Mutations in a nanobody modelled against a RimI-like acetylase

The target was the ribosomal protein S18 acetylase RimI-like enzyme from Bacteroidota.

Target sequence: MVLVEATAQQFPIIRELAYKIWPHTYGATHSQESLDYMLGTFYALSALEQQKEQGHVFILAQKADTFIGFVSYELHAEGSLATKIHKLYVLPEVQGTGVGKALVAYVIHQAKVHHDTTLYLNVNKQNSAISFYKKNGFEIIKDIVIDIGAGFIMDDYVMELIL

Starting nanobody, numbered sequentially along the chain: QVQLQESGGGLEQPGGSLRLSCATSGVIFGFLFLGWYRQAPGKQRELVATFLFDGSTNYADFVEGRFTISRDNAKNTVYLQMNGLRPEDTAVYYCHAVLLDPADESARQYWGQGTQVTVSS

Folding the sequences together gives this model.
């Protein structure tokens, strides 16, 4: 398995991966129309290019001739000594095979090389990835709750790894 | 930048009507929730009406069919039509939005500054 920094020319690959992964991750909780809208806007090539211009780095995981996952991260997020993971996605058929761990290990290495002292991310409380992050040394440090009323609650964690 | 600005509040008599407007900063698509809250003196802020991301609407029970939420996508504006006003509807009304951040895909909420609605007793 090879990890490579994505060029702007490879952003269509990231878009394709998101279109394959999102239905499995979010399909039980979001309508198809909502998923199509979010995928079409968040993974538009111009949106990915804008994130790259803002200092976000995209890393692709490749096994043989197949791309199987990606991570995006930002060194010195908000001018701090913290690296932020913005996105982490792995194809469902290769989840639990160490691809996500390898992508996170790459970001940890980059954070250390660039003298950041922590790594953090936001994740929805209902996301099964929380157990994955805990196994990789992340701890929940903050709870962000948006209570809409009428039984609608959006509840995110900030998870942190001290380097 | 998401900015929300309410207008259309004022003084009205019981049984009267008002239409509140919320100008958004061009982000009227892609919301998870977009709608209205109110806060009466000494009370907690409460949901009045909201659009959900699938286009459906949710109304608080106290609305009792008197208020209607709508939007004009060309003007990037959401409205609350308030009919059959009662003294207990007296409150500051806030525009509220929840959107996902395209970068980290986490929810962010945004509030307007509020517009006062007063219904005489």
């Amino acid at each position: 398995m090879v990890l490579v920094e994505a060029t702007a020319q490879q952003f269509p690959i990231i878009r394709e991966l998101a279109y394959k992964i999102w239905p499995h991750t979010y399909g039980a909780t979001h309508s198809q129309e909502s998923l199509d809208y979010m995928l079409g806007t968040f993974y538009a090539l111009s949106a990915l290019e804008q994130q790259k211009e803002q200092g976000h780095v995209f890393i692709l995981a490749q096994k043989a001739d197949t791309f199987i996952g990606f991570v995006s991260y930002e060194l010195h997020a908000e001018g701090s000594l913290a690296t932020k993971i913005h996105k982490l996605y792995v194809l469902p058929e290769v989840q639990g095979t160490g691809v996500g761990k390898a992508l996170v290990a790459y970001v940890i290495h980059q954070a250390k090389v660039h003298h950041d002292t922590t790594l953090y991310l936001n994740v929805n409380k209902q996301n099964s990835a929380i157990s994955f992050y805990k196994k990789n040394g992340f701890e929940i440090i903050k709870d962000i709750v948006i209570d809409i009323g009428a039984g609608f609650i959006m509840d995110d964690y900030v998870m942190e790894l001290i380097l | 930048q998401v900015q929300l600005q309410e207008s259309g509040g004022g003084l009205e008599q019981p049984g009267g009507s008002l239409r509140l407007s919320c100008a958004t900063s061009g982000v009227i698509f892609g919301f998870l929730f977009l709608g209205w809250y109110r806060q009466a003196p000494g009370k907690q802020r409460e949901l009045v009406a909201t659009f959900l991301f699938d286009g459906s609407t949710n109304y608080a029970d106290f609305v009792e069919g008197r208020f209607t939420i709508s939007r004009d996508n060309a003007k990037n504006t959401v409205y609350l039509q308030m009919n059959g006003l009662r003294p207990e509807d007296t409150a500051v009304y806030y525009c509220h939005a929840v959107l996902l951040d395209p970068a980290d895909e986490s929810a962010r909420q945004y509030w307007g500054q509020g517009t006062q609605v007063t219904v005489s007793s």

All structures and binding outcomes below were computed rather than measured, so each is a prediction resting on a modelled interface.

The first trial changed the starting binder's CDR1, with F to S at position 29 and F to V at position 31. Once these were in the sequence, predicted affinity was higher. F29 had rested against the target's helical Y37, whereas S29 made no lasting contact. V31, unlike F31, formed a backbone hydrogen bond to that tyrosine, so shedding aromatic bulk may have let the loop settle closer. Both mutations were kept, and this variant became the reference.

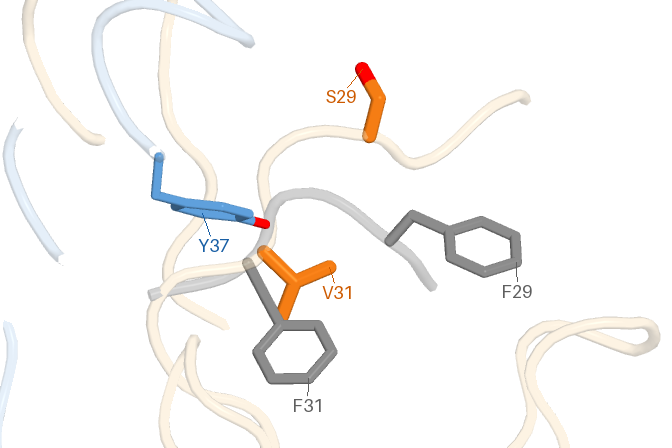
F to S at position 29 and F to V at position 31 near target Y37, with old side chains gray, new ones orange and target residues blue. Each close-up shows one of several predicted models, with close polar atoms joined by dashes; some don't hold up in repeat predictions, and the text doesn't count them.

Trial 2 altered CDR3 with L to Y at position 100, P to H at position 102 and D to Q at position 104. In this variant, the predicted hold on the target was far weaker, and no reliable pose emerged. In the reference, L100 lay against target Y37, M38, T41 and F42, P102 against F42 and A47, and D104 formed a salt bridge with K84. Added bulk, lost proline rigidity or lost charge could each have contributed.

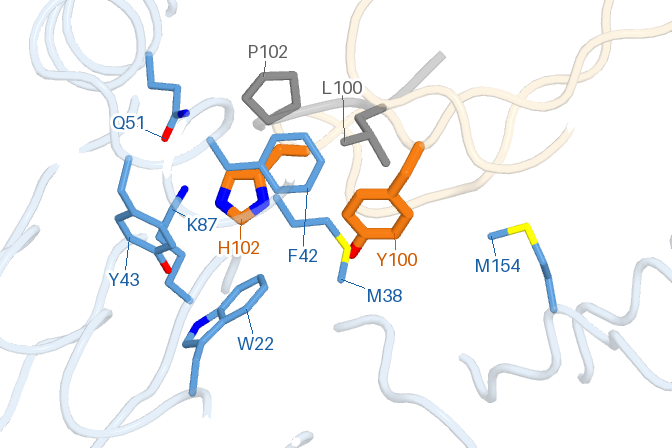
L to Y at position 100 and P to H at position 102, with target M38, F42, Q51 and K87.

Trial 3 gave the binder L to W at position 32 in CDR1, with L to R at position 52 and F to Y at position 53 in CDR2. The modelled complex was more stable. L32 had only grazed target I148, but W32 packed against target Y37 and M38, a surface suited to a broad hydrophobic ring. Position 52 still lacked a steady contact, and Y53 kept the partners of F53. Tryptophan was thus the likeliest contributor, although it was not tested alone. All three mutations entered the reference.

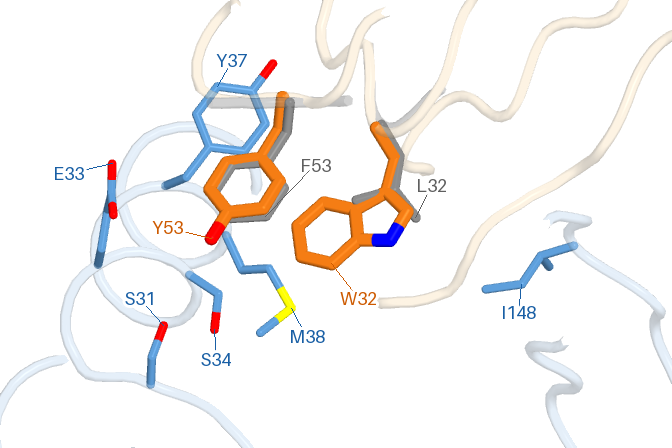
L to W at position 32 and F to Y at position 53, with target E33, S34, Y37, M38 and I148.

With Y to H at position 53 and L to V at position 100, the binder in trial 4 was predicted to bind much worse. Y53 had covered target E33, S34 and Y37, while H53 reached only Y37. V100 kept only F42 of the helical patch that leucine had filled. The pose shifted, and binder V31 and W32 lost their contacts with target Y37. The smaller side chains apparently left this helix poorly anchored.

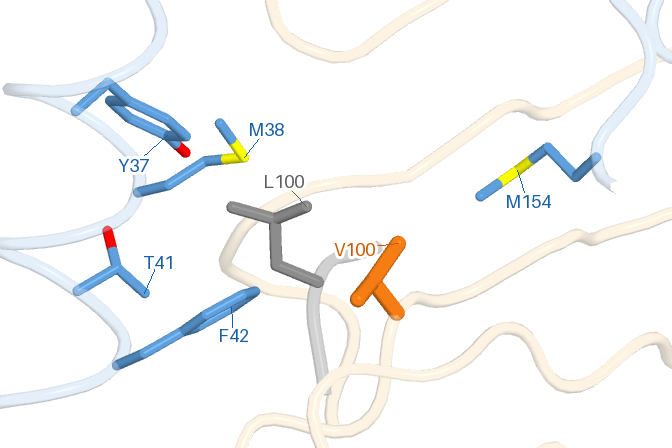
L to V at position 100, with target Y37, M38, T41 and F42.

Once trial 5 had introduced F to I at position 33 in CDR1 and N to K at position 58 in CDR2, predicted affinity was essentially unchanged. F33 had packed against target A150 and F152, whereas I33 merely brushed G149. Neither residue at position 58 engaged the target consistently. The ring's packing therefore seemed dispensable, and the reference was retained.

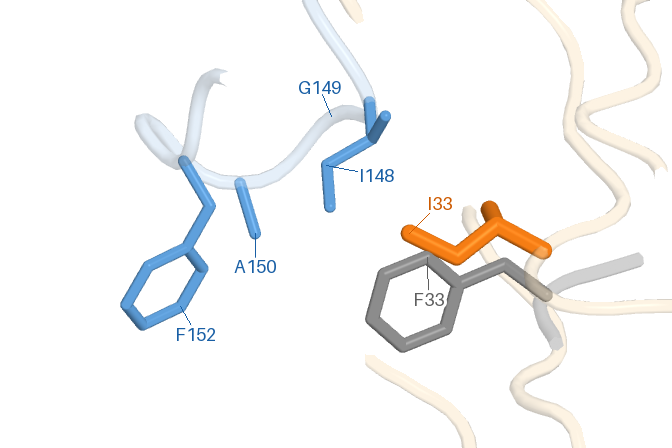
F to I at position 33, with target I148, G149, A150 and F152.

In trial 6, the variant with D to L at position 54 in CDR2 and D to F at position 104 had a far weaker predicted hold and could not be placed with confidence. Replacing D54 removed a like charge near target E33, which should in principle have helped. Phenylalanine, however, could reproduce neither the salt bridge from D104 to target K84 nor its hydrogen bond to H86. A hydrophobic ring at this polar strand site was the more plausible cause.

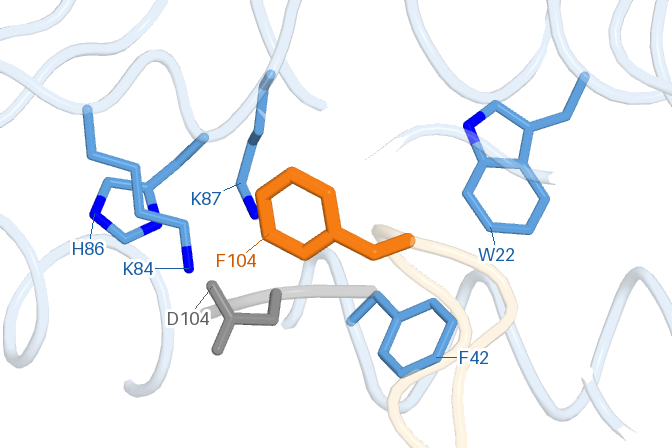
D to F at position 104, with target K84, H86 and K87.

Trial 7 combined Y to F at position 53 with two CDR3 mutations, L to I at position 99 and R to K at position 108. With these, the complex was predicted to be more stable. The restored F53 packed against target E33, S34 and Y37 just as tyrosine had, and positions 99 and 108 had no persistent contacts before or after. The contacts did not explain the gain. All three mutations were carried into the new reference.

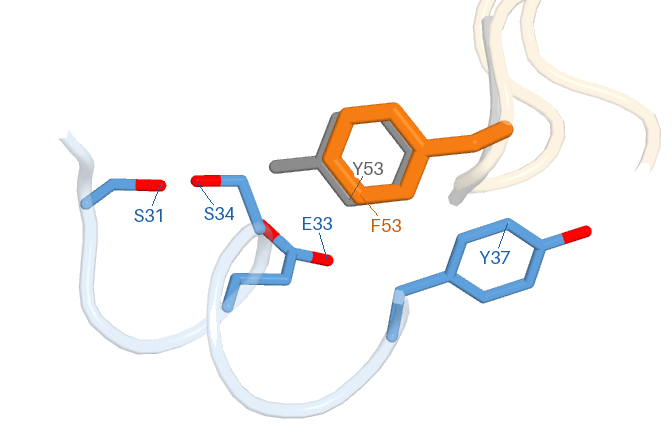
Y to F at position 53, with target S31, E33, S34 and Y37.

With F to I at position 53, L to F at position 100 and D to L at position 101, the trial 8 binder was expected to bind much worse, and its pose was unresolved. Binder D101 had scarcely touched target F42, so the other mutations disturbed more of the interface. Isoleucine removed the flat ring lying along target E33, S34 and Y37, and phenylalanine may have been too bulky for leucine's site.

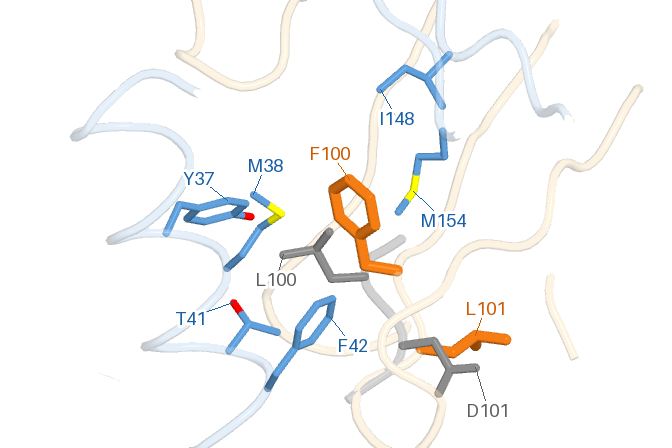
L to F at position 100 and D to L at position 101, with target Y37, M38, T41 and F42.

Once trial 9 had placed D to S at position 54, L to I at position 100 and D to T at position 104, predicted affinity was far lower. S54 only skimmed target E33, without the like charge of D54. I100 retained target Y37, T41 and F42 but lost M38, suggesting that branching mattered as well as size. T104 barely reached target K84 and H86, forfeiting the salt bridge and hydrogen bond. Relieving the repulsion evidently did not offset these losses.

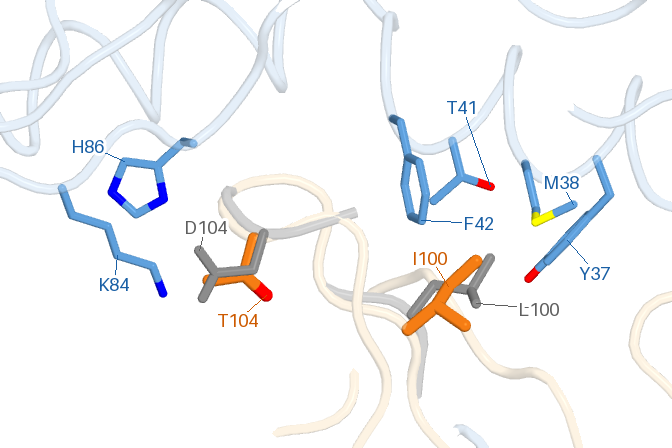
L to I at position 100 and D to T at position 104, with target M38, F42, K84 and H86.

In the trial 10 variant, carrying F to W at position 53, A to L at position 103 and D to E at position 104, the predicted hold was about the same. W53 covered the same helical residues as F53, and E104 preserved the salt bridge to target K84, though not the bond to H86. L103 packed against target Q50, Q51 and Q54 but gave up the backbone hydrogen bonds from A103 to H86 and K87. Gains and losses may have cancelled, and the reference stood.

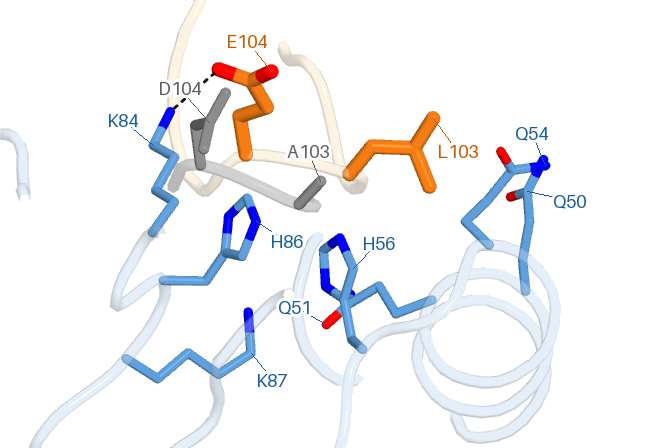
A to L at position 103 and D to E at position 104, with target Q50, Q51, Q54, K84 and H86.

Trial 11 supplied CDR3 with V to D at position 98, P to Y at position 102 and A to Y at position 107. The complex was predicted to be far less stable, with no dependable pose. V98 had packed against target I148, a poor neighbour for a charge. P102 had fitted against target F42 and A47 while its backbone bonded to K87, and A107 had lightly touched I148 and M154. Tyrosines could have crowded either site, but the effects were inseparable.

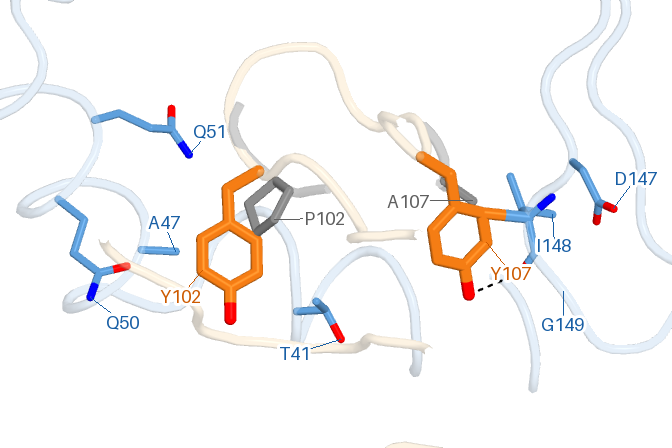
P to Y at position 102 and A to Y at position 107, with target A47, Q51, D147 and I148.

With F to H at position 53 and P to M at position 102, the trial 12 binder was predicted to bind worse. H53 kept target S34 and Y37 but lost E33. M102 exchanged proline's packing and its bond to target K87 for a backbone hydrogen bond to Q51, and the neighbouring A103 also lost its bond to K87. Proline probably helped hold the loop in a shape that presented its backbone to this lysine.

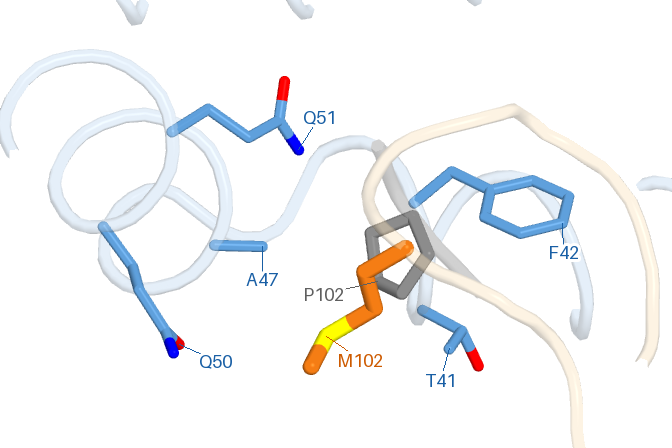
P to M at position 102, with target F42, A47, Q50 and Q51.

Once N to D at position 58 and E to Y at position 105 were in the sequence, in trial 13, predicted affinity was far lower. D58 made only a marginal new contact with target A150. In CDR3, E105 had lain among target W22, F42, Y43, K87 and Y89, hydrogen bonding to both tyrosines. Y105 instead packed against target W22, Y26, M38 and N124 and bonded to H30. These contacts apparently could not replace a carboxylate held by hydroxyl groups beside a lysine.

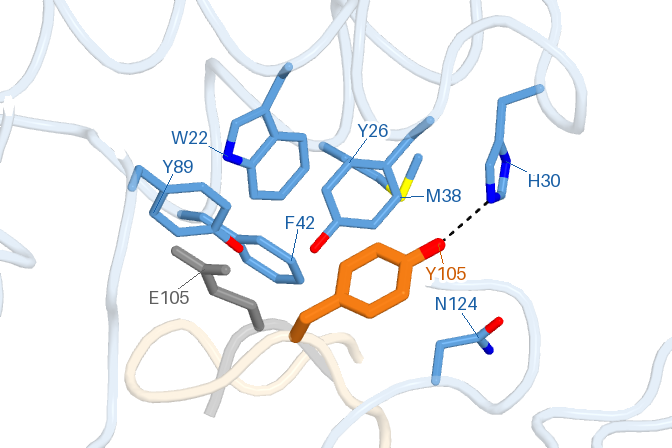
E to Y at position 105, with target W22, Y26, H30, M38, Y89 and N124.

In trial 14, the variant with V to I at position 98 and E to Y at position 105 had a far weaker predicted hold. I98 extended valine's packing on target I148 to I146 and M154. Y105 bonded to target Y26 rather than Y43 and Y89, the pose moved, and binder L100 lost target Y37. A second large loss with a different accompanying mutation pointed to the replacement of E105 as the cause.

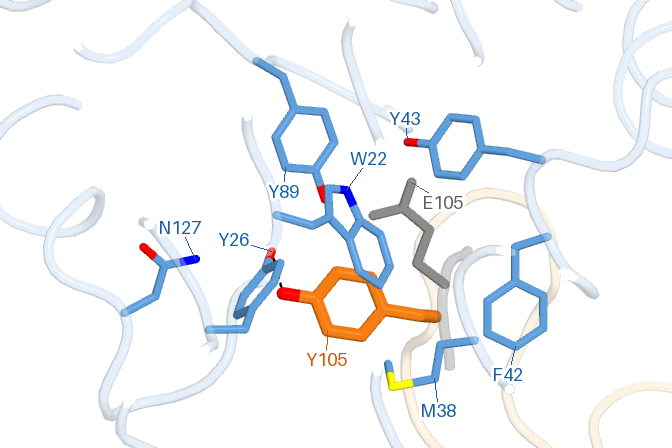
E to Y at position 105, with target W22, Y26, F42, Y43 and Y89.

When the binder acquired W to L at position 32, F to Y at position 53 and I to R at position 99 in trial 15, the modelled complex was less stable. W32 had spanned target S34, Y37 and M38, while L32 reached only Y37. Y53 lost target E33, and R99, like I99, had no stable partner. The result supported a role for tryptophan's larger surface without isolating it.

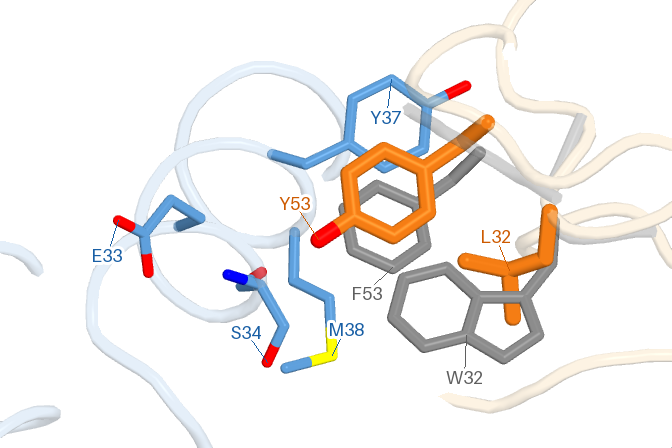
W to L at position 32 and F to Y at position 53, with target E33, S34, Y37 and M38.

With G to A at position 30 in CDR1, F to I at position 53 and L to Y at position 100, the trial 16 binder was expected to bind much worse, and no credible pose was obtained. G30 had lightly contacted target Y37 and T41, so all three mutations faced the same helical surface. Tyrosine may again have overfilled leucine's site, although the lost ring at position 53 or the added methyl at position 30 could also have mattered.

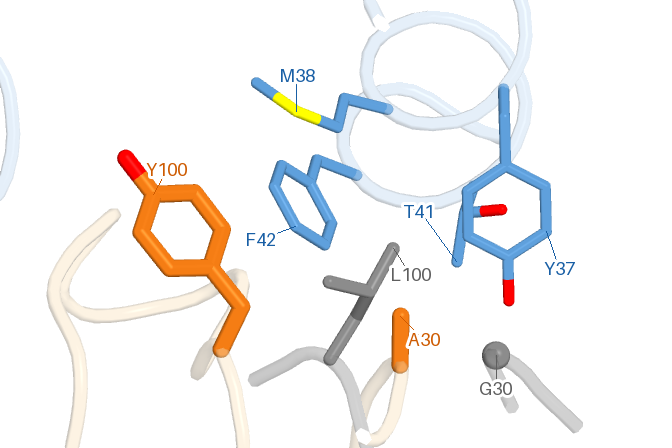
G to A at position 30 and L to Y at position 100, with target Y37, M38, T41 and F42.

Once trial 17 had introduced F to M at position 33 and D to N at position 104, predicted affinity was about the same. M33 preserved the packing against target A150 and F152. N104 replaced aspartate's salt bridge and its bond to target H86 with a hydrogen bond to K84. A polar link to that lysine therefore seemed sufficient even without a charge. The reference was not replaced.

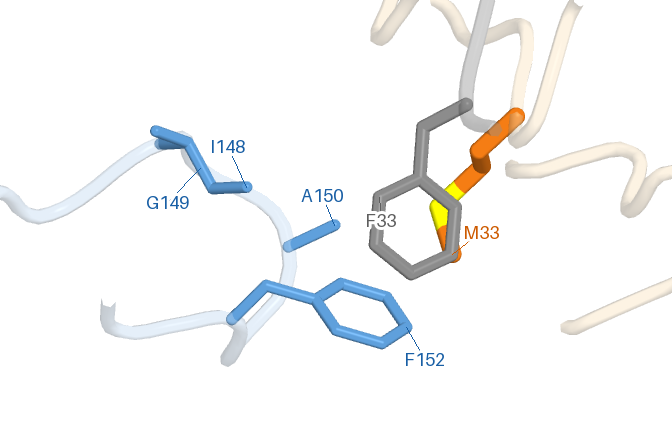
F to M at position 33, with target I148, G149, A150 and F152.

In trial 18, the variant with D to I at position 101 and S to T at position 106 had an essentially unchanged predicted hold. I101 grazed target F42 as aspartate had. S106 had packed against target M154, whereas T106 made glancing contacts with F42, I146 and M154. Both CDR3 positions appeared peripheral, and neither mutation was kept.

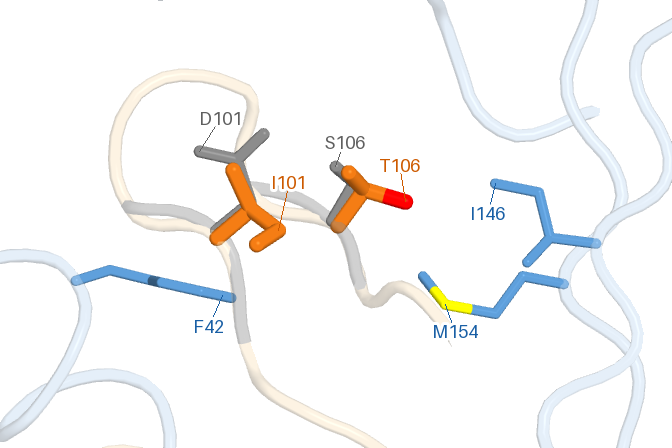
D to I at position 101 and S to T at position 106, with target F42, I146 and M154.

The best design overall was that of trial 7, which had a confidently modelled interface and was predicted to bind far better than the starting nanobody. It differed from the start by S29, V31, W32, R52, I99 and K108.

Final sequence: QVQLQESGGGLEQPGGSLRLSCATSGVISGVWFLGWYRQAPGKQRELVATFRFDGSTNYADFVEGRFTISRDNAKNTVYLQMNGLRPEDTAVYYCHAVILDPADESAKQYWGQGTQVTVSS

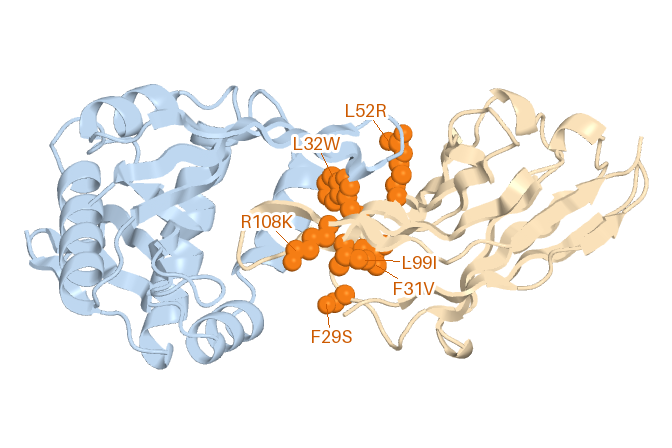
The final complex, with the target pale blue, the binder pale orange and side chains that differ from the start as orange spheres.

The predictions favored hydrophobic coverage of the target's helical surface from E33 to F42, using tryptophan at binder position 32, a ring of at least phenylalanine's size at 53 and leucine at 100, with the backbone at 31 bonding to target Y37. In CDR3, they favored proline at 102, a polar partner for target K84 at 104 (aspartate, glutamate or asparagine), and glutamate at 105 to bond with target Y43 and Y89. Binder positions 33, 101 and 106 appeared more tolerant.

The predictions argued against any tested replacement of binder L100 or P102, histidine or isoleucine at 53, a charge at 98, and aromatic rings at 104 or 105. Variants with glutamine or threonine at 104 also fared poorly, but both carried a mutation at 100. Because mutations were always tried in combination, these preferences remained inferences.